# Reading mutations in an antibody Fv against an aryl carrier protein

The target is the bifunctional isochorismate lyase / aryl carrier protein, possibly a single domain of it.

Target sequence: MKPQKWTLEQIQQAVAEQLKIESNEIQDDDNLLLLGLDSVSLMTLVGQWRDAGANIEFQDLIEEPTLRDWLQRLND

Starting Fv, numbered sequentially along each chain: VH: QITLKESGPTLVKPTQTLTLTCTVSGFSLTSYIVHWIRQPPGKALEWLGVITSRGIKRYNAAFMSRLTITKDNSKNQVVLTMNNMDPVDTATYYCARTTVKDSYLDYWGQGTLVTVSS VL: DIQMTQSPSSLSASVGDRVTITCKASQDVYKFLAWYQQKPGKAPKLLIYDASKRFTGVPDRFSGSGYGTDFTFTISSLQPEDIATYFCQQYLFGSNTFGQGTKLEIK

In silico complex, binder last:
Amino acid sequence: MKPQKWTLEQIQQAVAEQLKIESNEIQDDDNLLLLGLDSVSLMTLVGQWRDAGANIEFQDLIEEPTLRDWLQRLND
Amino acid sequence: QITLKESGPTLVKPTQTLTLTCTVSGFSLTSYIVHWIRQPPGKALEWLGVITSRGIKRYNAAFMSRLTITKDNSKNQVVLTMNNMDPVDTATYYCARTTVKDSYLDYWGQGTLVTVSS
Amino acid sequence: DIQMTQSPSSLSASVGDRVTITCKASQDVYKFLAWYQQKPGKAPKLLIYDASKRFTGVPDRFSGSGYGTDFTFTISSLQPEDIATYFCQQYLFGSNTFGQGTKLEIK
């Protein structure tokens, strides 16, 4: 995949799907692990994003688990 | 000052429903995560479940058929309901919180002992 | 589920001794490991988080180390007030599991 651009809305929707809630219930500075995102769900997201060309690791996402930080990491 | 306090019945008969209330002070339930944990006498702590600051509920799979956790942000209360109590459910029940950024339990209530017997 | 195994289950030590307690996780929990002190009849108190960081107000004699699956909690010089049960907790995601505890006594 040539230049990968994830939007906040795409990431929010993917996380909301894993949490089984509406996307508008997640603020961009919410701690996603505290909202209940578990290891299986995060592994699923990492796999999907890596398949789509993101250069990220599982550890990168757990250090600052917010949509804001993930948006930045996915687009680096 | 951050405090959490559990209240409710201390004696419950088998098959009855337990309802415990955690009343919090010094922080907002819209900003912090509250957990329920129990400790059977002389045994390890057991995590029961959590209600997040956004109201999302997650339960330990071993208990999920019997548990409900709700909260009322305006009353600073988190309520645990556990159906079909059995003598093996005798334990001290705690509520505890996590910080906004971290998943470790920084402040705990004093706990309340619930005895389940006929 | 991630299992936490503590060693030893109990131990006796003298005032001034160095005390070491270990926790082993059944799978990688990275740095997401906390240590608690629980005195009889009291609620647990957080001592160490993220494997090695002391919580606010915790004396310097308490320390932690480790990463991944093997973690160590140390009291550098045991004091009489340190009589308690100590236990670890992993908190990798919504997976919360506690060690069975180590009962520490002064001999």
């Amino acid at each position: 995949m040539k230049p990968q651009k994830w939007t906040l809305e795409q990431i929010q929707q993917a996380v909301a799907e894993q949490l089984k809630i509406e996307s508008n219930e997640i603020q961009d500075d919410d701690n996603l692990l505290l909202l209940g995102l578990d290891s299986v769900s995060l592994m699923t997201l990492v796999g999907q994003w890596r398949d789509a060309g993101a250069n990220i690791e599982f550890q990168d996402l757990i250090e600052e688990p917010t949509l804001r930080d993930w948006l930045q990491r996915l687009n680096d | 000052q951050i405090t959490l306090k559990e209240s409710g019945p201390t004696l419950v008969k088998p098959t009855q429903t337990l309802t415990l209330t955690c009343t919090v002070s010094g922080f907002s339930l819209t900003s912090y995560i509250v957990h329920w944990i129990r400790q059977p006498p002389g045994k390890a702590l057991e995590w029961l479940g959590v209600i997040t600051s956004r109201g999302i509920k997650r339960y330990n799979a071993a208990f999920m058929s019997r548990l409900t956790i709700t909260k009322d942000n305006s009353k600073n209360q988190v309520v645990l309901t556990m159906n079909n109590m059995d003598p093996v459910d005798t334990a001290t029940y705690y509520c505890a919180r996590t910080t906004v950024k971290d998943s470790y339990l920084d402040y705990w209530g004093q706990g309340t002992l619930v005895t389940v017997s006929s | 589920d991630i299992q936490m195994t503590q060693s030893p289950s109990s131990l006796s030590a003298s005032v001034g001794d160095r005390v070491t307690i270990t926790c082993k996780a059944s799978q990688d929990v990275y740095k997401f490991l906390a240590w608690y002190q629980q005195k009889p009849g009291k609620a647990p108190k957080l001592l160490i988080y993220d494997a090695s960081k002391r919580f606010t107000g915790v004396p310097d004699r308490f320390s932690g180390s480790g990463y991944g699956t093997d973690f160590t909690f140390t009291i550098s010089s045991l004091q009489p007030e340190d009589i308690a049960t100590y236990f670890c907790q992993q908190y990798l995601f919504g997976s919360n599991t506690f060690g069975q505890g180590t009962k520490l006594e002064i001999k």

All structures and mutation effects below are computed predictions, not measurements.

## Candidate 1: VL Tyr30Val

VL Tyr30, in CDR-L1, rests against the target's helical residues Phe58, Gln59 and Ile62. Its mutation to valine is annotated as reducing predicted affinity. The variant cannot be placed reliably on the target, but valine is probably too short to replace the ring. The starting design remains the incumbent, the best so far.

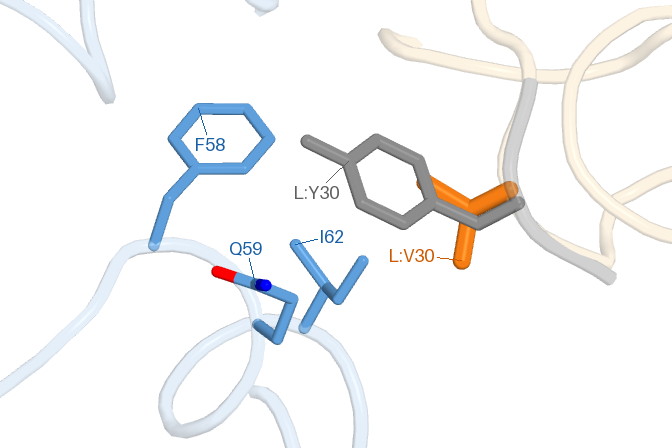
VL Tyr30Val laid onto the incumbent's pose, with the old side chain gray, the new one orange, and target Phe58, Gln59 and Ile62 blue. These views use one predicted model apiece and draw its polar contacts as dashes; the text counts only contacts that most of the models share.

## Candidate 2: VL Leu92Asn

VL Leu92, in CDR-L3, only grazes target Ile62. The short version: likely no change in binding. Asparagine finds no steady partner, and VH Thr52 loses contact with target Leu35. The leucine seems to contribute little, and the incumbent stays.

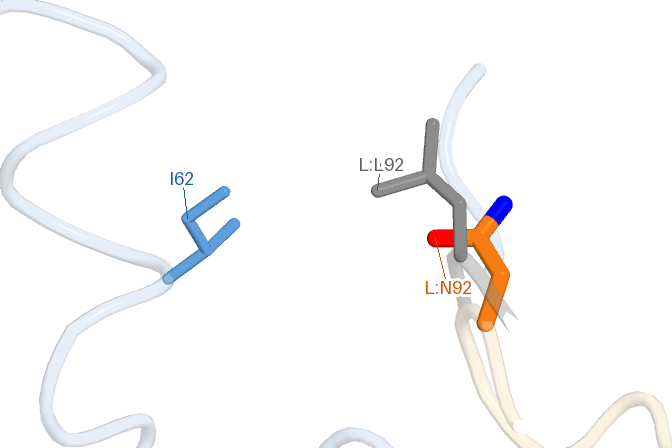
VL Leu92Asn beside target Ile62.

## Candidate 3: VL Lys31Asn

VL Lys31, in CDR-L1, forms a salt bridge with target Glu63. The computed verdict on asparagine is detrimental. No trustworthy pose emerges, though a short, neutral amide may struggle to engage this acidic patch.

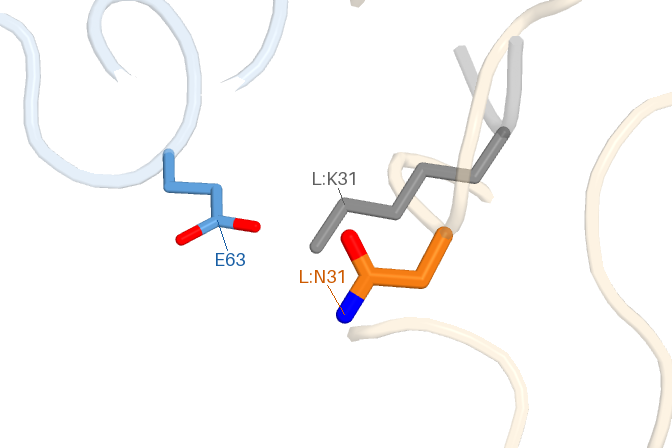
VL Lys31Asn beside target Glu63.

## Candidate 4: VH Lys101Asp and VL Phe32Met

VH Lys101, in CDR-H3, hydrogen-bonds through its backbone to target Asn31, while VL Phe32, in CDR-L1, leans on target Ile62. This variant of the incumbent is a weaker predicted binder. Its placement is uncertain, and either charge reversal near an acidic surface or loss of the ring could be responsible.

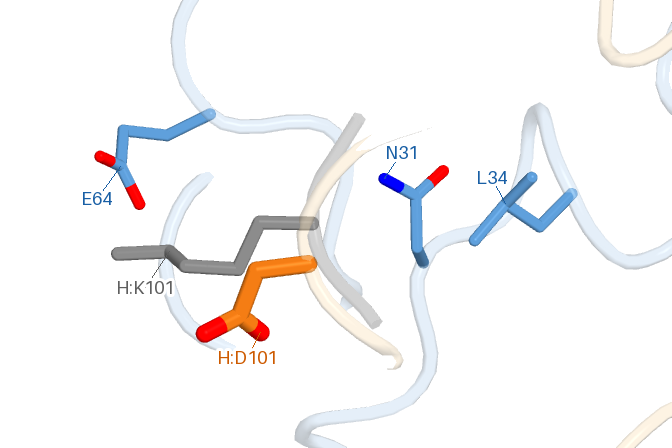
VH Lys101Asp with target Asn31, Leu34 and Glu64.

## Candidate 5: VH Ile56Val and VL Gly94Phe

VH Ile56, in CDR-H2, contacts target Ile21, and VL Gly94, in CDR-L3, has no steady partner. The pair is annotated as enhancing predicted affinity.

VH Val56 only brushes target Leu35 and Gly36, whereas VL Phe94 settles against target Leu33, Leu34 and Gly36. Covering those leucines is a plausible source of the gain, although neither mutation is tested alone. Both carry forward.

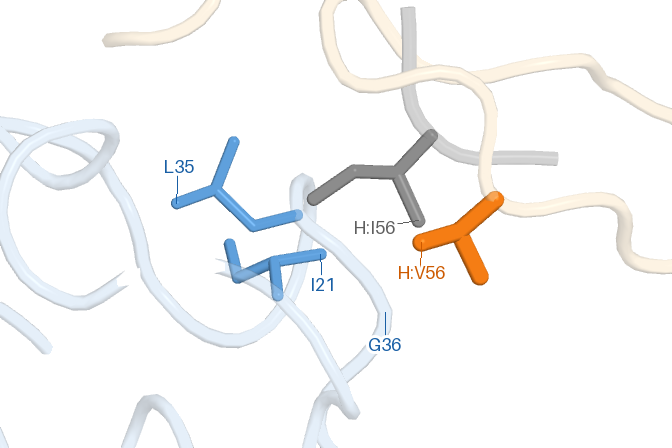
VH Ile56Val with target Ile21, Leu35 and Gly36.

## Candidate 6: VL Asn96Gln

VL Asn96, in CDR-L3, makes no consistent contact with the target. In short, binding is likely much better with glutamine, which joins the incumbent.

Longer by one methylene, it just reaches target Leu34. Elsewhere, VH Ser53 and Arg54 gain hydrogen bonds to target Gln27, and VH Arg54 bonds to the backbone of target Asn24 instead of Glu25. The salt bridge from VH Arg54 to target Asp30 disappears, as does the bond from VH Arg58 to target Gly36. So light a direct contact suggests an indirect benefit, perhaps through the seating of CDR-H2.

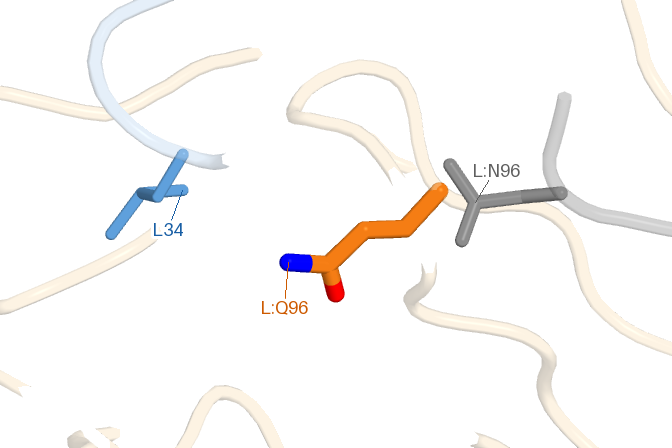
VL Asn96Gln beside target Leu34.

## Candidate 7: VH Arg54Tyr and VH Ser103Tyr

VH Arg54 hydrogen-bonds to target Asn24 and Gln27 and lies along Glu25 and Gln27. VH Ser103, in CDR-H3, skims target Asn31 and Leu34. The double mutant is expected to bind more weakly than the incumbent.

VH Tyr54 keeps the packing but neither bond, VH Ser53 loses its bond to target Gln27, and VH Tyr103 meets target Leu34. The extra packing apparently fails to repay the polar losses.

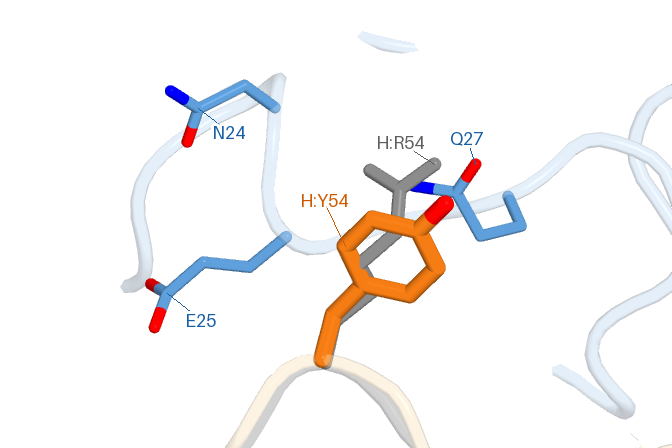
VH Arg54Tyr with target Asn24, Glu25 and Gln27.

## Candidate 8: VH Val50Trp and VL Phe32Tyr

VH Val50, in CDR-H2, lightly touches target Leu34, and VL Phe32 sits against target Ile62. The annotation is a large drop in predicted affinity.

VH Trp50 presses on target Leu34, while VL Tyr32 contacts target Leu33 and Ile62 and bonds to the latter's backbone. However, the pose shifts and CDR-H2 reverts to its earlier polar contacts. Added bulk may displace the Fv, so local gains can mislead.

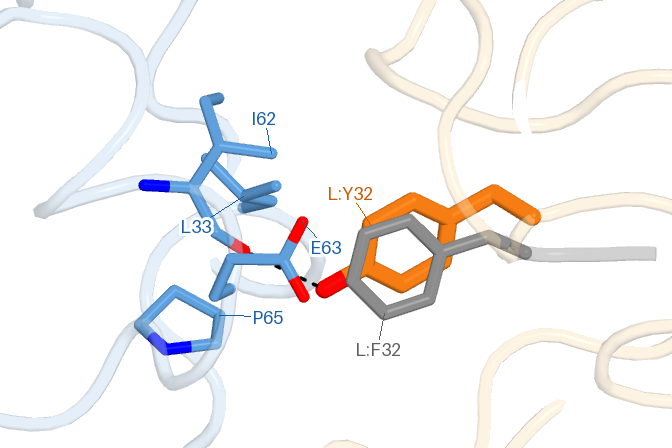
VL Phe32Tyr with target Leu33, Ile62, Glu63 and Pro65.

## Candidate 9: VL Tyr30Val

In the current incumbent, VL Tyr30 lies against target Gln59 and Ile62. The computed verdict on valine is strongly detrimental.

Valine reaches only target Ile62, which VL Phe32 no longer contacts, and VH Arg54 loses its bond to target Asn24. Losses in two backgrounds suggest that the ring's reach helps seat CDR-L1.

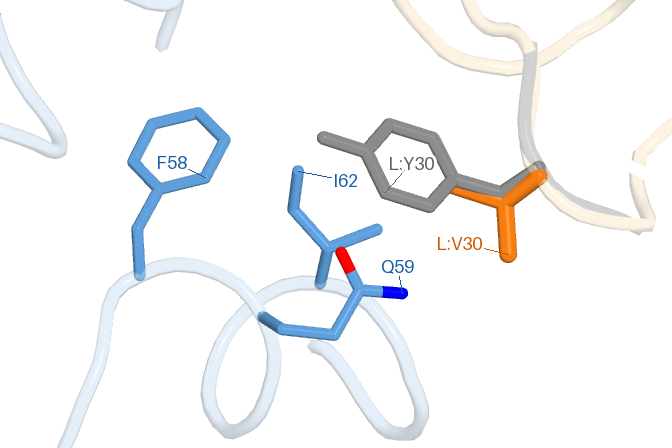
VL Tyr30Val with target Phe58, Gln59 and Ile62.

## Candidate 10: VH Arg58Gln and VH Ser103Ala

VH Arg58, in CDR-H2, rests on target Leu35 and bonds to its backbone, while VH Ser103 grazes target Asn31 and Leu34. This variant is a far weaker predicted binder than the incumbent.

VH Gln58 scarcely reaches target Gly36, and VH Ala103 only skims target Leu34. Nearby, VH Ser53 loses its bond to target Gln27, VH Val56 leaves target Glu25, and VH Arg54 switches from the backbone of target Asn24 to that of Glu25. Shortening VH Arg58 may unsettle the loop, though the alanine could also contribute.

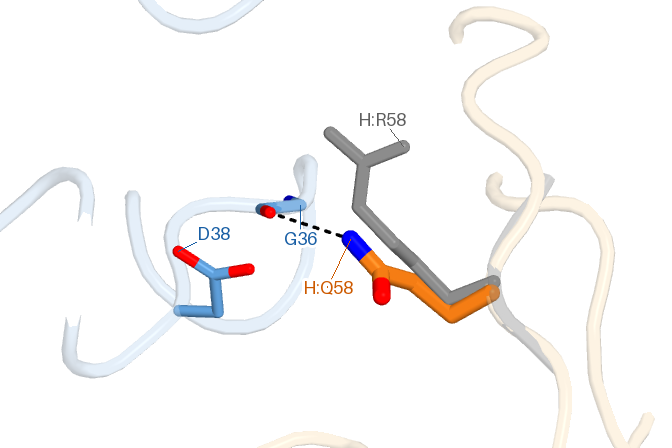
VH Arg58Gln with target Gly36 and Asp38, the incumbent laid onto the variant's pose.

## Candidate 11: VH Ile33Val and VH Lys101Arg

VH Ile33, in CDR-H1, brushes target Leu34. VH Lys101 bonds through its backbone to target Asn31, pairs with Glu64 and rests on Thr66. The annotation is higher predicted affinity, and both mutations carry forward.

VH Val33 keeps the same faint contact. VH Arg101 retains the lysine's interactions, adding a salt bridge to target Asp69 and a hydrogen bond to Thr66. Its broad guanidinium group can serve several partners at once, a likely explanation, although the two mutations are not separated.

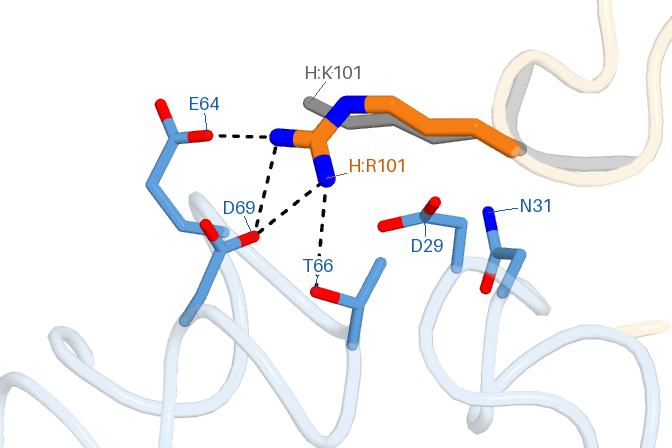
VH Lys101Arg with target Asp29, Asn31, Glu64, Thr66 and Asp69.

## Candidate 12: VL Phe94Tyr

VL Phe94 covers target Leu34 and Gly36 and shares a backbone hydrogen bond with Leu33. The short version: binding is likely unchanged. Tyrosine preserves all these contacts, and VH Val33 sits more firmly on target Leu34. The hydroxyl appears to add little to the ring, and phenylalanine stays.

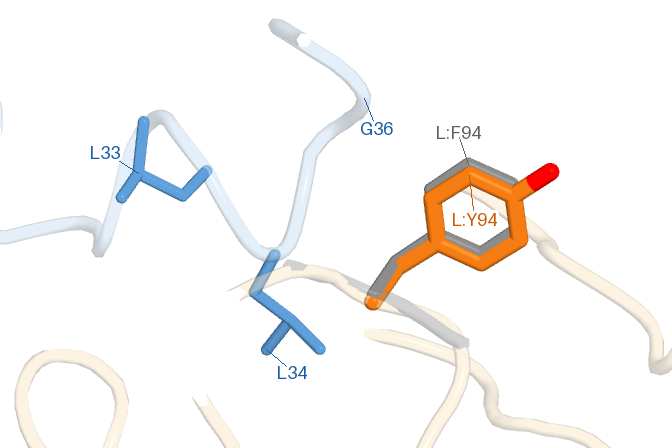
VL Phe94Tyr with target Leu33, Leu34 and Gly36.

## Candidate 13: VH Arg101Ile and VL Leu92His

VH Arg101 engages target Asn31, Glu64, Thr66 and Asp69, while VL Leu92 grazes target Leu33 and Ile62. The modelled verdict is strongly detrimental. There is no dependable pose to inspect. Isoleucine cannot form salt bridges, which probably matters, but the histidine may share the blame.

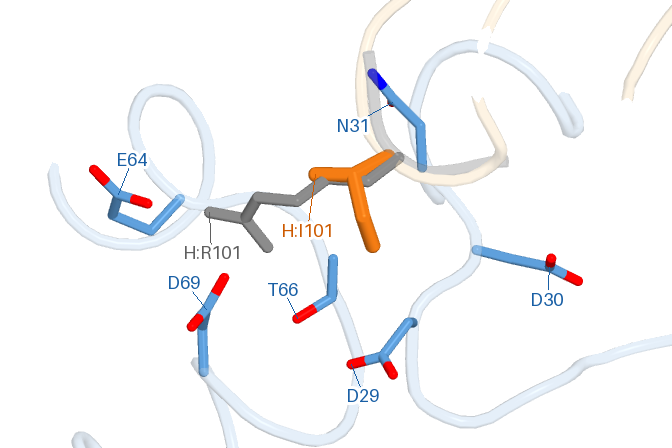
VH Arg101Ile laid onto the incumbent's pose, with target Asp29, Asp30, Asn31, Glu64, Thr66 and Asp69.

## Candidate 14: VH Val100Arg

VH Val100, in CDR-H3, lies against target Asp29 and Asp30 and bonds backbone to backbone with Asn31. The arginine variant is predicted to bind about as well as the incumbent, which stays.

Arginine keeps the backbone bond, contacts target Gln27 and forms salt bridges with both aspartates. The cost of stripping water from these charges may cancel their attraction.

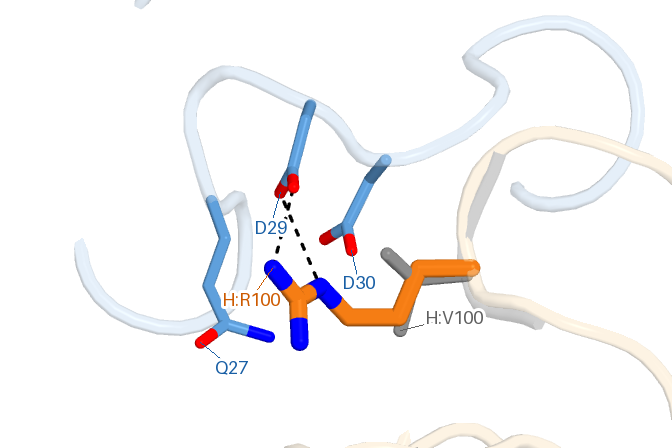
VH Val100Arg with target Gln27, Asp29 and Asp30.

## Candidate 15: VH Val56Asn and VH Val100Tyr

VH Val56 contacts target Glu25 and Leu35, and VH Val100 sits along target Asp29, Asp30 and Asn31. The pair is annotated as sharply reducing predicted affinity.

VH Asn56 keeps only target Leu35, while VH Tyr100 holds target Asp29 and Asn31. VH Thr52 leaves target Leu35, and VH Ser53 and Arg54 lose their respective bonds to target Gln27 and Asn24. These losses seem to outweigh firmer packing of VH Val33 on target Leu34 and a restored bridge from VH Arg54 to target Asp30. Either mutation could be the cause.

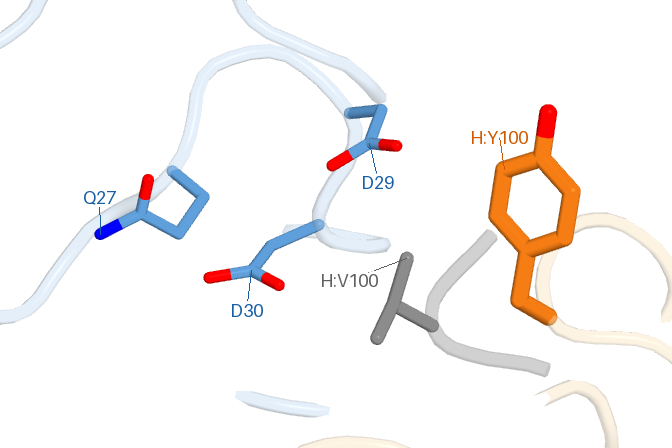
VH Val100Tyr with target Gln27, Asp29 and Asp30.

## Candidate 16: VH Ser53Asp and VH Arg58Leu

VH Ser53 hydrogen-bonds to target Gln27, and VH Arg58 to the backbone of target Leu35. In brief, binding is likely much worse.

VH Asp53 has no steady partner, and VH Leu58 meets target Leu34 and Gly36 without a hydrogen bond. VH Thr52 leaves target Leu35, and VH Arg54 returns to its earlier bonds. Making the loop more negative probably suits this acidic target poorly.

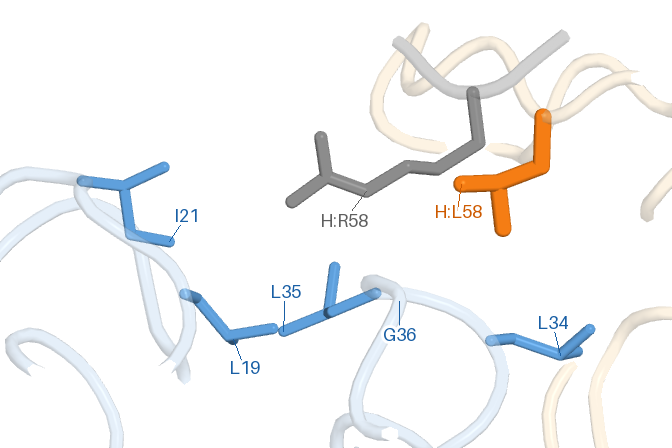
VH Arg58Leu with target Leu19, Ile21, Leu34, Leu35 and Gly36.

## Candidate 17: VL Lys31His

VL Lys31 now forms its salt bridge with target Glu64. The computed verdict on histidine is inconsequential, so lysine stays.

Histidine gives up the bridge and rests against target Glu63. Its ring may compensate in a way asparagine could not in candidate 3, or the present interface may depend less on this position.

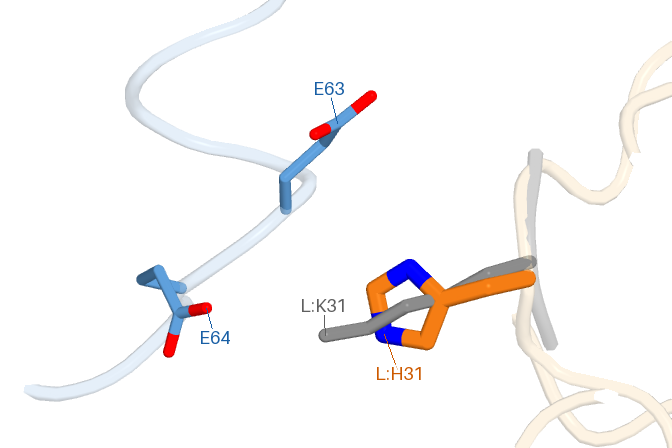
VL Lys31His with target Glu63 and Glu64.

## The resulting design

The best design overall is candidate 11, predicted to bind far better than the start. It carries VH Ile33Val, Ile56Val and Lys101Arg, with VL Gly94Phe and Asn96Gln.

Final sequence: VH: QITLKESGPTLVKPTQTLTLTCTVSGFSLTSYVVHWIRQPPGKALEWLGVITSRGVKRYNAAFMSRLTITKDNSKNQVVLTMNNMDPVDTATYYCARTTVRDSYLDYWGQGTLVTVSS VL: DIQMTQSPSSLSASVGDRVTITCKASQDVYKFLAWYQQKPGKAPKLLIYDASKRFTGVPDRFSGSGYGTDFTFTISSLQPEDIATYFCQQYLFFSQTFGQGTKLEIK

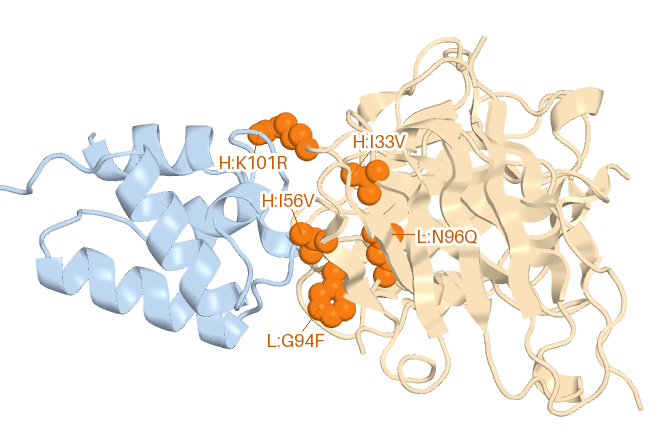
The final complex, with the target pale blue, the binder pale orange, and side chains that differ from the start as orange spheres.

## What this target wants from a binder

The predictions favor aromatic side chains over the target's hydrophobic patches. VL Tyr30 and Phe32 cover target Ile62, while VL Phe93 and Phe94 cover the stretch from target Leu33 to Asp38. Tyrosine serves equally at VL 94. Glutamine is strongly favored at VL 96, despite little direct contact.

Around these patches, the predictions favor well-placed positive charges and hydrogen-bond donors. VH Arg101 engages target Glu64, Thr66 and Asp69, VH Ser53 and Arg54 hold target Gln27, and VH Arg58 reaches the backbone of target Leu35. VH Thr52 and Val56 add compact packing on that leucine, and the framework residue VL Tyr67 bonds to target Glu63. VH 100 accepts valine or arginine, and VL 31 lysine or histidine, so an extra salt bridge need not help.

The predictions argue against shrinking VL Tyr30 to valine. Less certainly, because the evidence comes from paired mutations, they also disfavor removing positive charge at VH 54, 58 or 101, adding acidic residues, and crowding VH 50.